# Reading a nanobody interface on a YdhR family protein

The target was a bacterial protein of the YdhR family, and the binder was a nanobody of 113 residues.

Target sequence: MHILIAEFSYSLTEAQLLATAEQLAPNFSAIPGCYEKTWLIDAATSTAGGVYKFRDEASLRAYLASPLWKGVESTPQFTNLTTRVFGVMDAATRVTHGTPAEPATR

Starting nanobody: QVQLQESGGGLVQPGGSLRLSCAASGTLFSIIAMGWYRQAPGKERELVASILVNGVTNYAESVEGRFTISRDNVKNTLYLQMNSLKPEDTAMYYCRDFSSGSWGQGTQVTVSS

This is the structural model for those sequences.
Amino acid sequence: MHILIAEFSYSLTEAQLLATAEQLAPNFSAIPGCYEKTWLIDAATSTAGGVYKFRDEASLRAYLASPLWKGVESTPQFTNLTTRVFGVMDAATRVTHGTPAEPATR
Amino acid sequence: QVQLQESGGGLVQPGGSLRLSCAASGTLFSIIAMGWYRQAPGKERELVASILVNGVTNYAESVEGRFTISRDNVKNTLYLQMNSLKPEDTAMYYCRDFSSGSWGQGTQVTVSS
Repeated sequence: MHILIAEFSYSLTEAQLLATAEQLAPNFSAIPGCYEKTWLIDAATSTAGGVYKFRDEASLRAYLASPLWKGVESTPQFTNLTTRVFGVMDAATRVTHGTPAEPATR
Repeated sequence: QVQLQESGGGLVQPGGSLRLSCAASGTLFSIIAMGWYRQAPGKERELVASILVNGVTNYAESVEGRFTISRDNVKNTLYLQMNSLKPEDTAMYYCRDFSSGSWGQGTQVTVSS
């Protein structure tokens, strides 16, 4: 599993950004190999972004080469775009996401 | 693949108007934004106007109040209404789809008496 963290400044009002995100969300839900995206906003600094969870690194890299990402990268209203890519520390992550043990049966 | 074709340019006197069109074809073009750029001789291409898929617009300071960008999502066509044209608006005008990164071939706008 790999995680993409993206953030950028926006030159829209908060209401415009939220409406834009809602209209675009179906396109992002269709990203191959991406099973979760959390949409981020800090209205105080006019900053938005996303945390994407990808099945594997190959899917993440394919997204970064896709027209959808190119659109995010090239849209004039979105500036100062930064990205970070992380693998996941699986064992530690499992502890904090917890899988309930099945009840013991006696 | 996105294919872009501009039209509507021509020769016009100062204070006149032109309407540019950009016909776009393809399956995933203009998901996020499209825009108009222009390039005068000896200068770099500059963004003139852009429009998001939900209709939110942005304009270069030099054209704000005179130019209006719009889009027809059914016809996949981008428009630029140019009013109160000035000699400094003379340029080759290009449309661009930001998702594909595609450019059209350009349409010449010439403003002179």

Residues are numbered sequentially along each chain, not by an antibody scheme. All structures and changes in binding came from computational prediction, and none was measured in a laboratory.

The site on the target combined two helical stretches, Q16 to N27 and P67 to S74, with loop residues S11, L12 and T75 to F78. In the starting model, the nanobody's first binding loop, CDR1, lay against both helical stretches. CDR2 reached from the first helix to target P76 and Q77, while CDR3 met target P67, S74 and P76. Each trial edited the best design so far, called the current lead.

## CDR2 and CDR3 along the helices and the P76 loop

In trial 1, the V53I variant was predicted to perform on par with the starting design against the target. In CDR2, both valine and isoleucine rested against target Q23 and L24. The extra methylene group found no new partner on this helix, and valine was retained.

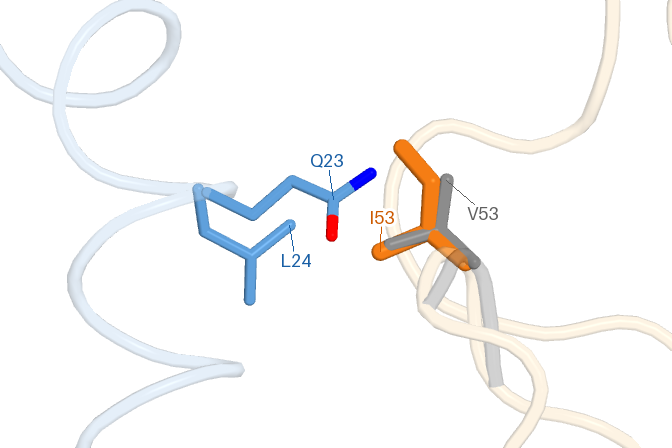
V53I beside target Q23 and L24, with the old side chain in gray, the new one in orange and target residues in blue. Each close-up shows one of several predicted models, with close polar atoms joined by dashes; the description keeps to bonds found in a majority of the models.

In trial 2, the predicted affinity of the S50Y variant came out far behind that of the current lead. The small CDR2 serine had fitted against target P76 and hydrogen-bonded to Q77. With tyrosine, the nanobody could not be placed reliably on the target. The ring was probably too large for this close approach, and the edit was dropped.

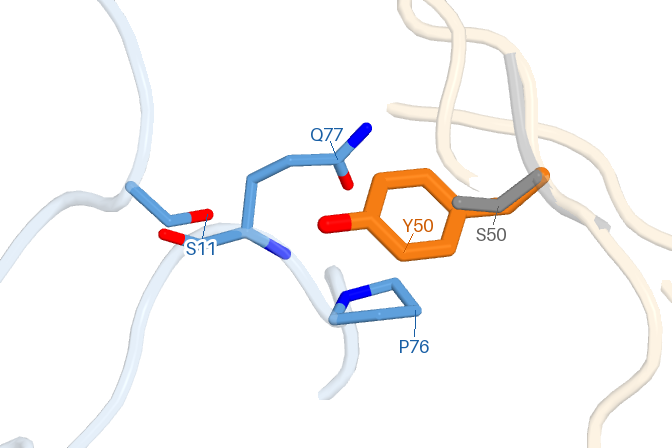
S50Y laid onto the earlier design's pose, near target S11, P76 and Q77.

In trial 3, introducing F98Y into the binder increased its predicted affinity, and the variant became the current lead. This CDR3 ring lay against target S74 and P76 both before and after the edit. Tyrosine keeps the aromatic face that stacks well on proline and adds a hydroxyl, which may have suited the partly polar surroundings, although no new hydrogen bond appeared.

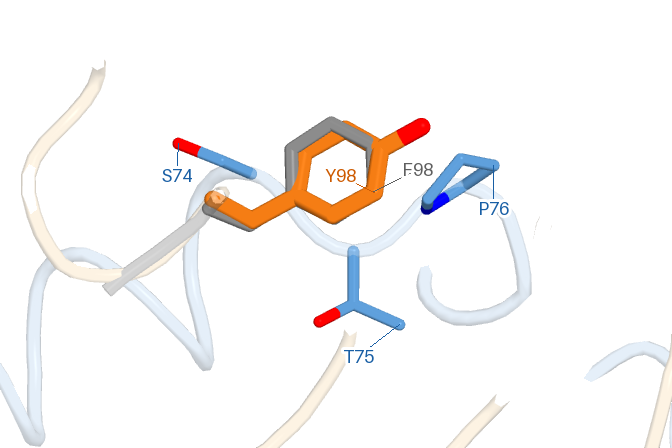
F98Y with target S74, T75 and P76.

In trial 4, the N58G variant was predicted to perform worse than the current lead. Asparagine in CDR2 had packed against target Q77, whereas glycine hardly reached it. Removing the side chain probably cost useful contact and may also have loosened the backbone.

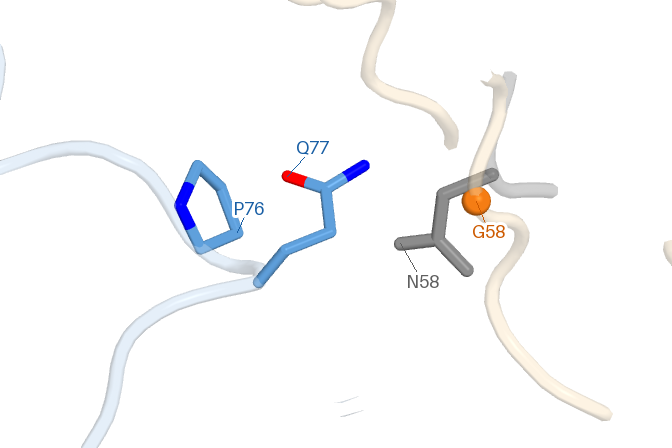
N58G near target P76 and Q77.

## CDR1 and CDR2 on the nonpolar surfaces and their rim

In trial 5, the computed affinity of the I32L variant fell behind that of the current lead. This CDR1 isoleucine had nestled among target L24, L68, G71 and V72. Leucine lost the contact with L68, and elsewhere binder A33 and S50 lost their packing against target T75 and P76, respectively. Since the two side chains are isomers, shape was the likely cause: branching next to the backbone seemed to fit this hydrophobic patch better.

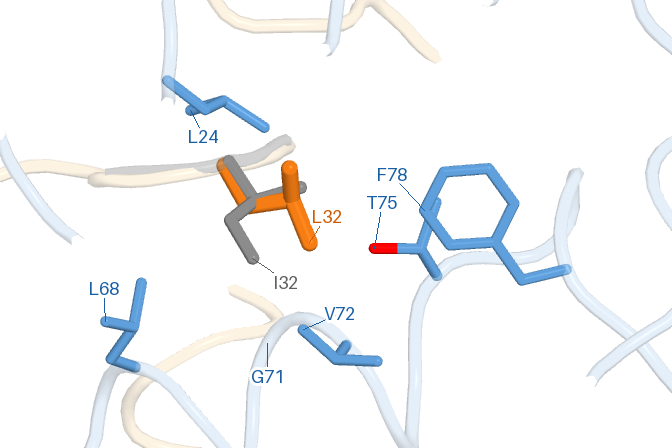
I32L among target L24, L68, G71, V72, T75 and F78.

In trial 6, introducing L52K sharply decreased the predicted affinity. The CDR2 leucine had touched target L12 and Q77, but the lysine variant yielded no dependable model of the complex. Burying a charge beside a nonpolar residue such as target L12 is costly, which could explain the loss.

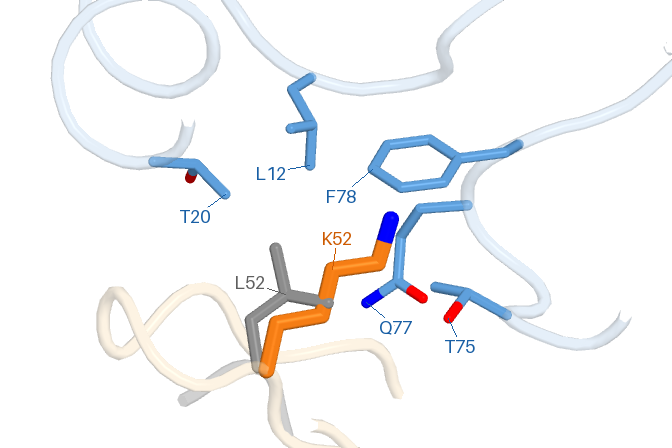
L52K laid onto the earlier design's pose, with target L12, T20, T75, Q77 and F78.

In trial 7, the I31Q variant was predicted to bind less well than the current lead. In that lead, the CDR1 isoleucine only grazed target L24, N27 and L68. Glutamine brushed the same residues and P67 as well. Such faint contacts did not explain the decline, and isoleucine stayed.

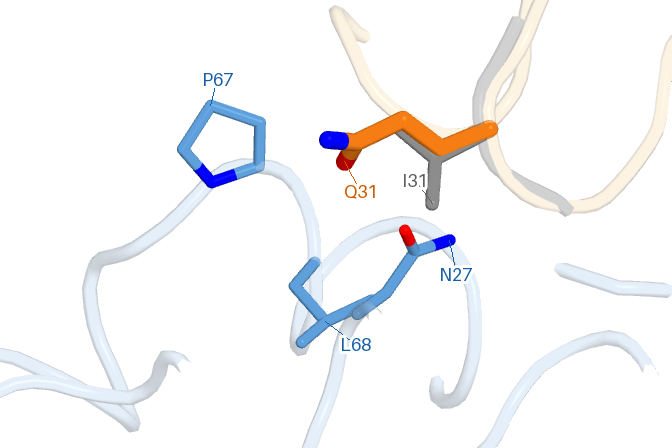
I31Q near target N27, P67 and L68.

In trial 8, the modelled affinity of the L52P variant came out far behind that of the current lead. Where leucine had reached target L12 and Q77, proline left no convincing bound arrangement. Proline is shorter, lacks a backbone NH and restricts the chain, so it may have both removed packing and distorted CDR2.

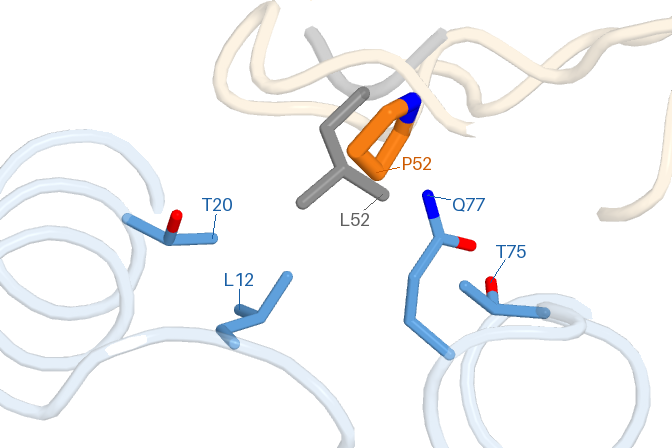
L52P laid onto the earlier design's pose, with target L12, T20, T75 and Q77.

In trial 9, introducing V56I/T57A increased the predicted affinity, and both CDR2 edits joined F98Y in the current lead. Position 56 still lay against target Q16, and position 57 still only skimmed target Q77. Elsewhere, binder I32 exchanged target L68 for T75, and binder N54 stopped packing against target T20. The larger isoleucine may have covered Q16 better, or alanine may have let the loop settle, but neither edit was tested alone.

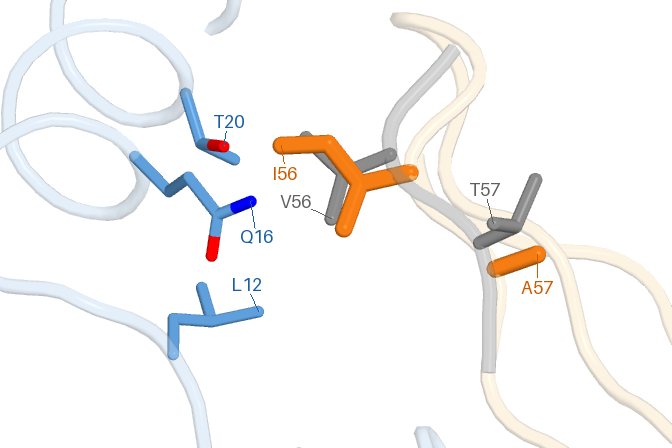
V56I/T57A with target L12, Q16 and T20.

## The surfaces around target P67 and L12

In trial 10, the S99K variant was predicted to perform far worse against the target than the current lead. Serine and lysine at this CDR3 position both contacted target P67, so the contacts alone offered no explanation. A long side chain may have been hard to accommodate, and its positive charge may have been unwelcome near target K70.

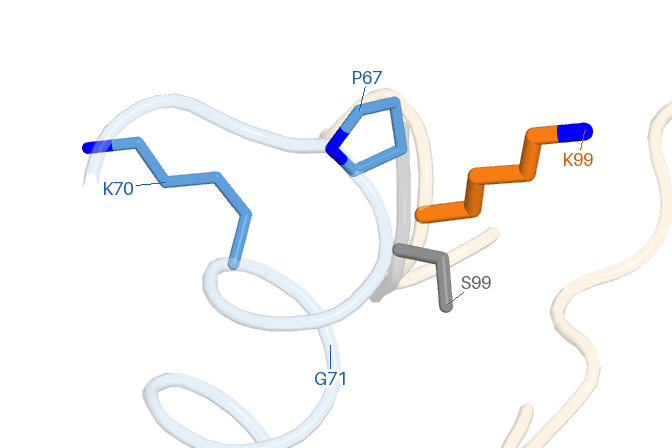
S99K beside target P67, K70 and G71.

In trial 11, the predicted affinity of the L52I/S99Q variant also came out far behind that of the current lead. Binder I52 kept target L12 and Q77 and added T20, while binder Q99 kept target P67 and added L68. Binder I32 and V53 gained packing against target L68 and L24, respectively. Additional contacts thus did not guarantee a better design, and this trial alone could not apportion the loss between the edits.

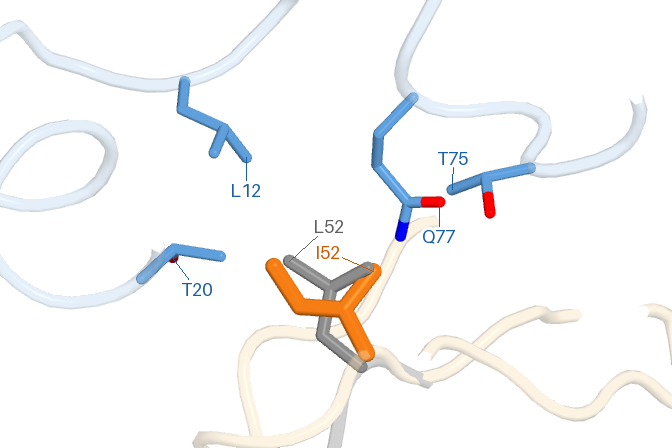
The L52I edit of the pair, with target L12, T20, T75 and Q77.

In trial 12, introducing L52I alone decreased the predicted affinity, though less severely than the pair had. Isoleucine met target L12 and Q77 just as leucine had, while binder I32 shifted from target T75 to L68. Hydrophobicity was preserved, which suggested that branching close to the backbone fitted poorly here, the reverse of the preference at binder position 32.

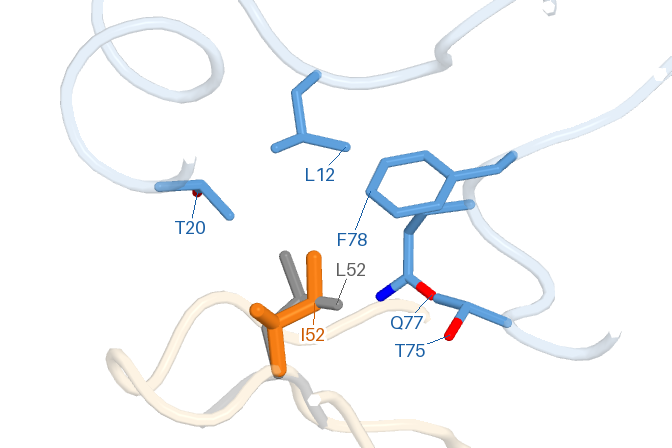
L52I with target L12, T20, T75, Q77 and F78.

In trial 13, the L52F variant was predicted to perform about as well as the current lead. The ring kept target L12 and Q77 and extended to T20, T75 and F78. Binder I32 gained target L68 and binder N54 gained target Q23, but binder I32 and A33 lost target T75, and binder S50 lost target P76. The larger nonpolar group apparently traded some contacts for others, and leucine was kept.

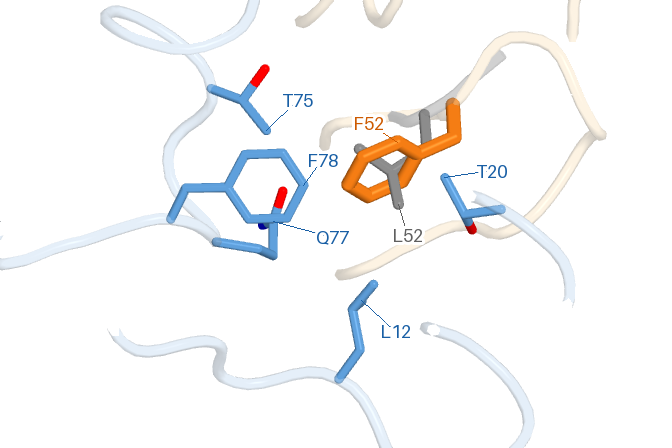
L52F among target L12, T20, T75, Q77 and F78.

In trial 14, the computed affinity of the L52N variant fell far behind that of the current lead. No trustworthy complex emerged to compare with leucine's packing against target L12 and Q77. Asparagine resembles leucine in outline but ends in a polar amide, so the result pointed to a need for nonpolar character as well as shape.

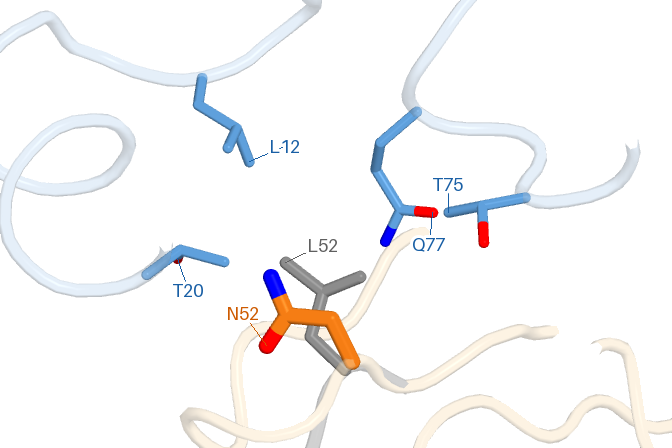
L52N laid onto the earlier design's pose, with target L12, T20, T75 and Q77.

## Polar side chains facing target P67, P76 and Q77

In trial 15, introducing S50T left the predicted affinity essentially unchanged. Threonine preserved serine's packing against target P76 and its hydrogen bond to Q77, although binder L52 lost its contact with Q77. Set beside S50Y, this suggested room for an extra methyl group but not for a ring. Serine remained in the current lead.

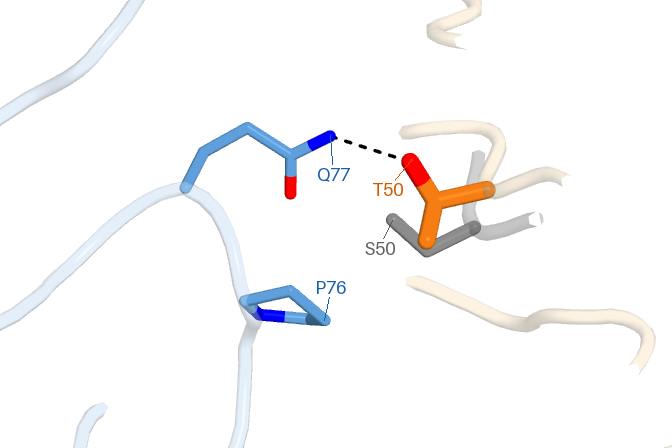
S50T beside target P76 and Q77.

In trial 16, the S99Q variant was predicted to perform worse than the current lead. Glutamine reached target L68 in addition to P67, and binder I32 moved from target T75 to L68. Each half of L52I/S99Q was therefore unfavorable on its own. Because neutral glutamine also lost ground, length was a plausible problem at position 99, with charge perhaps adding to the larger penalty for lysine.

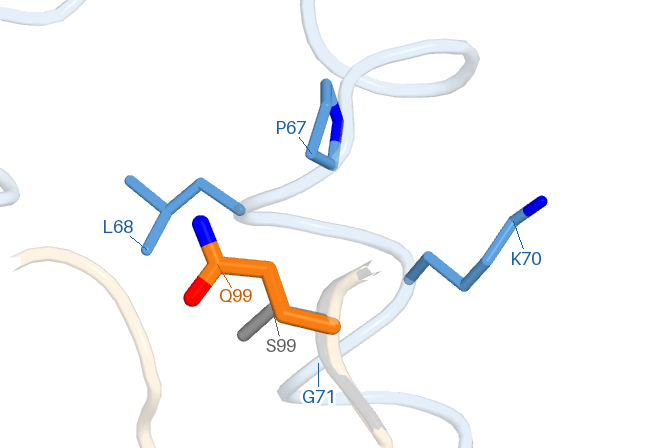
S99Q with target P67, L68, K70 and G71.

In trial 17, the predicted affinity of the N58K variant came out ahead of that of the current lead, and the edit was kept. Asparagine had packed only against target Q77, whereas lysine lay along both P76 and Q77 and hydrogen-bonded to the P76 backbone. Binder S50 and I56 gained backbone hydrogen bonds to target Q77, and binder I32 regained target L68. Lysine's long chain probably supplied packing while carrying its amine to a backbone carbonyl, consistent with the loss when glycine removed this side chain.

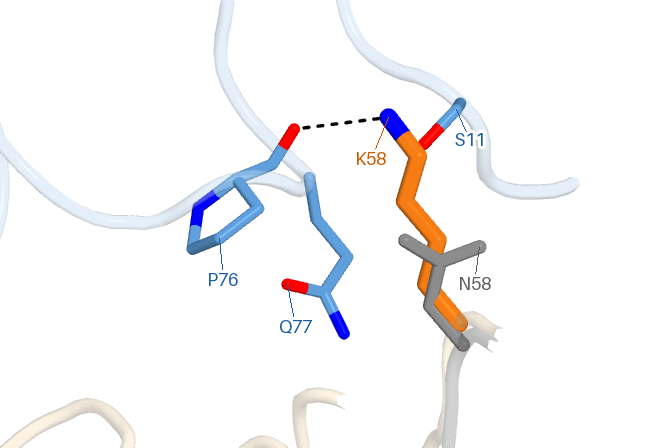
N58K near target S11, P76 and Q77.

## The interface as a whole

The best design carried V56I/T57A/N58K/F98Y. It was predicted to bind far better than the starting nanobody, although confidence in its modelled interface was only moderate.

Final nanobody: QVQLQESGGGLVQPGGSLRLSCAASGTLFSIIAMGWYRQAPGKERELVASILVNGIAKYAESVEGRFTISRDNVKNTLYLQMNSLKPEDTAMYYCRDYSSGSWGQGTQVTVSS

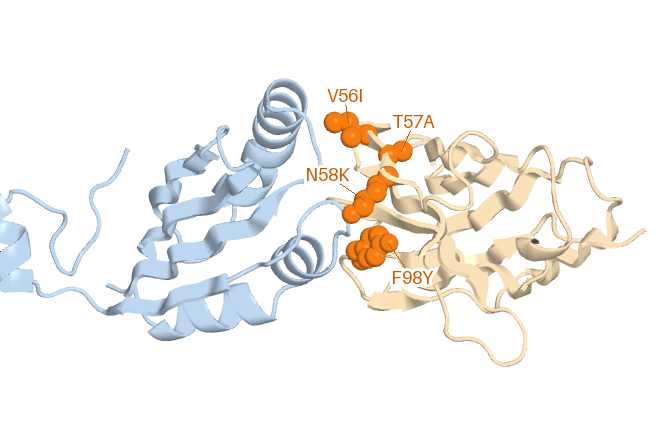
The final complex, with the target in pale blue, the binder in pale orange and side chains that differ from the start as orange spheres.

The predictions favored a binder that surrounded target P76 and Q77. This meant a small hydroxyl side chain at binder position 50, a lysine at 58 able to reach the target backbone, and tyrosine in preference to phenylalanine at 98, with framework L47 also resting against target P76. Isoleucine at 56 and alanine at 57 were favored as a pair.

On the nonpolar surfaces, the predictions favored particular shapes: isoleucine at binder position 32 between the target helices, leucine or phenylalanine at 52 beside target L12, and either valine or isoleucine at 53. At the rim, they preferred isoleucine to glutamine at 31 and a small serine at 99 against target P67. The changes to avoid were a bulky ring at 50, a polar or charged residue or proline at 52, exchanges between leucine and isoleucine at 32 or 52, loss of the side chain at 58, and long side chains at 99.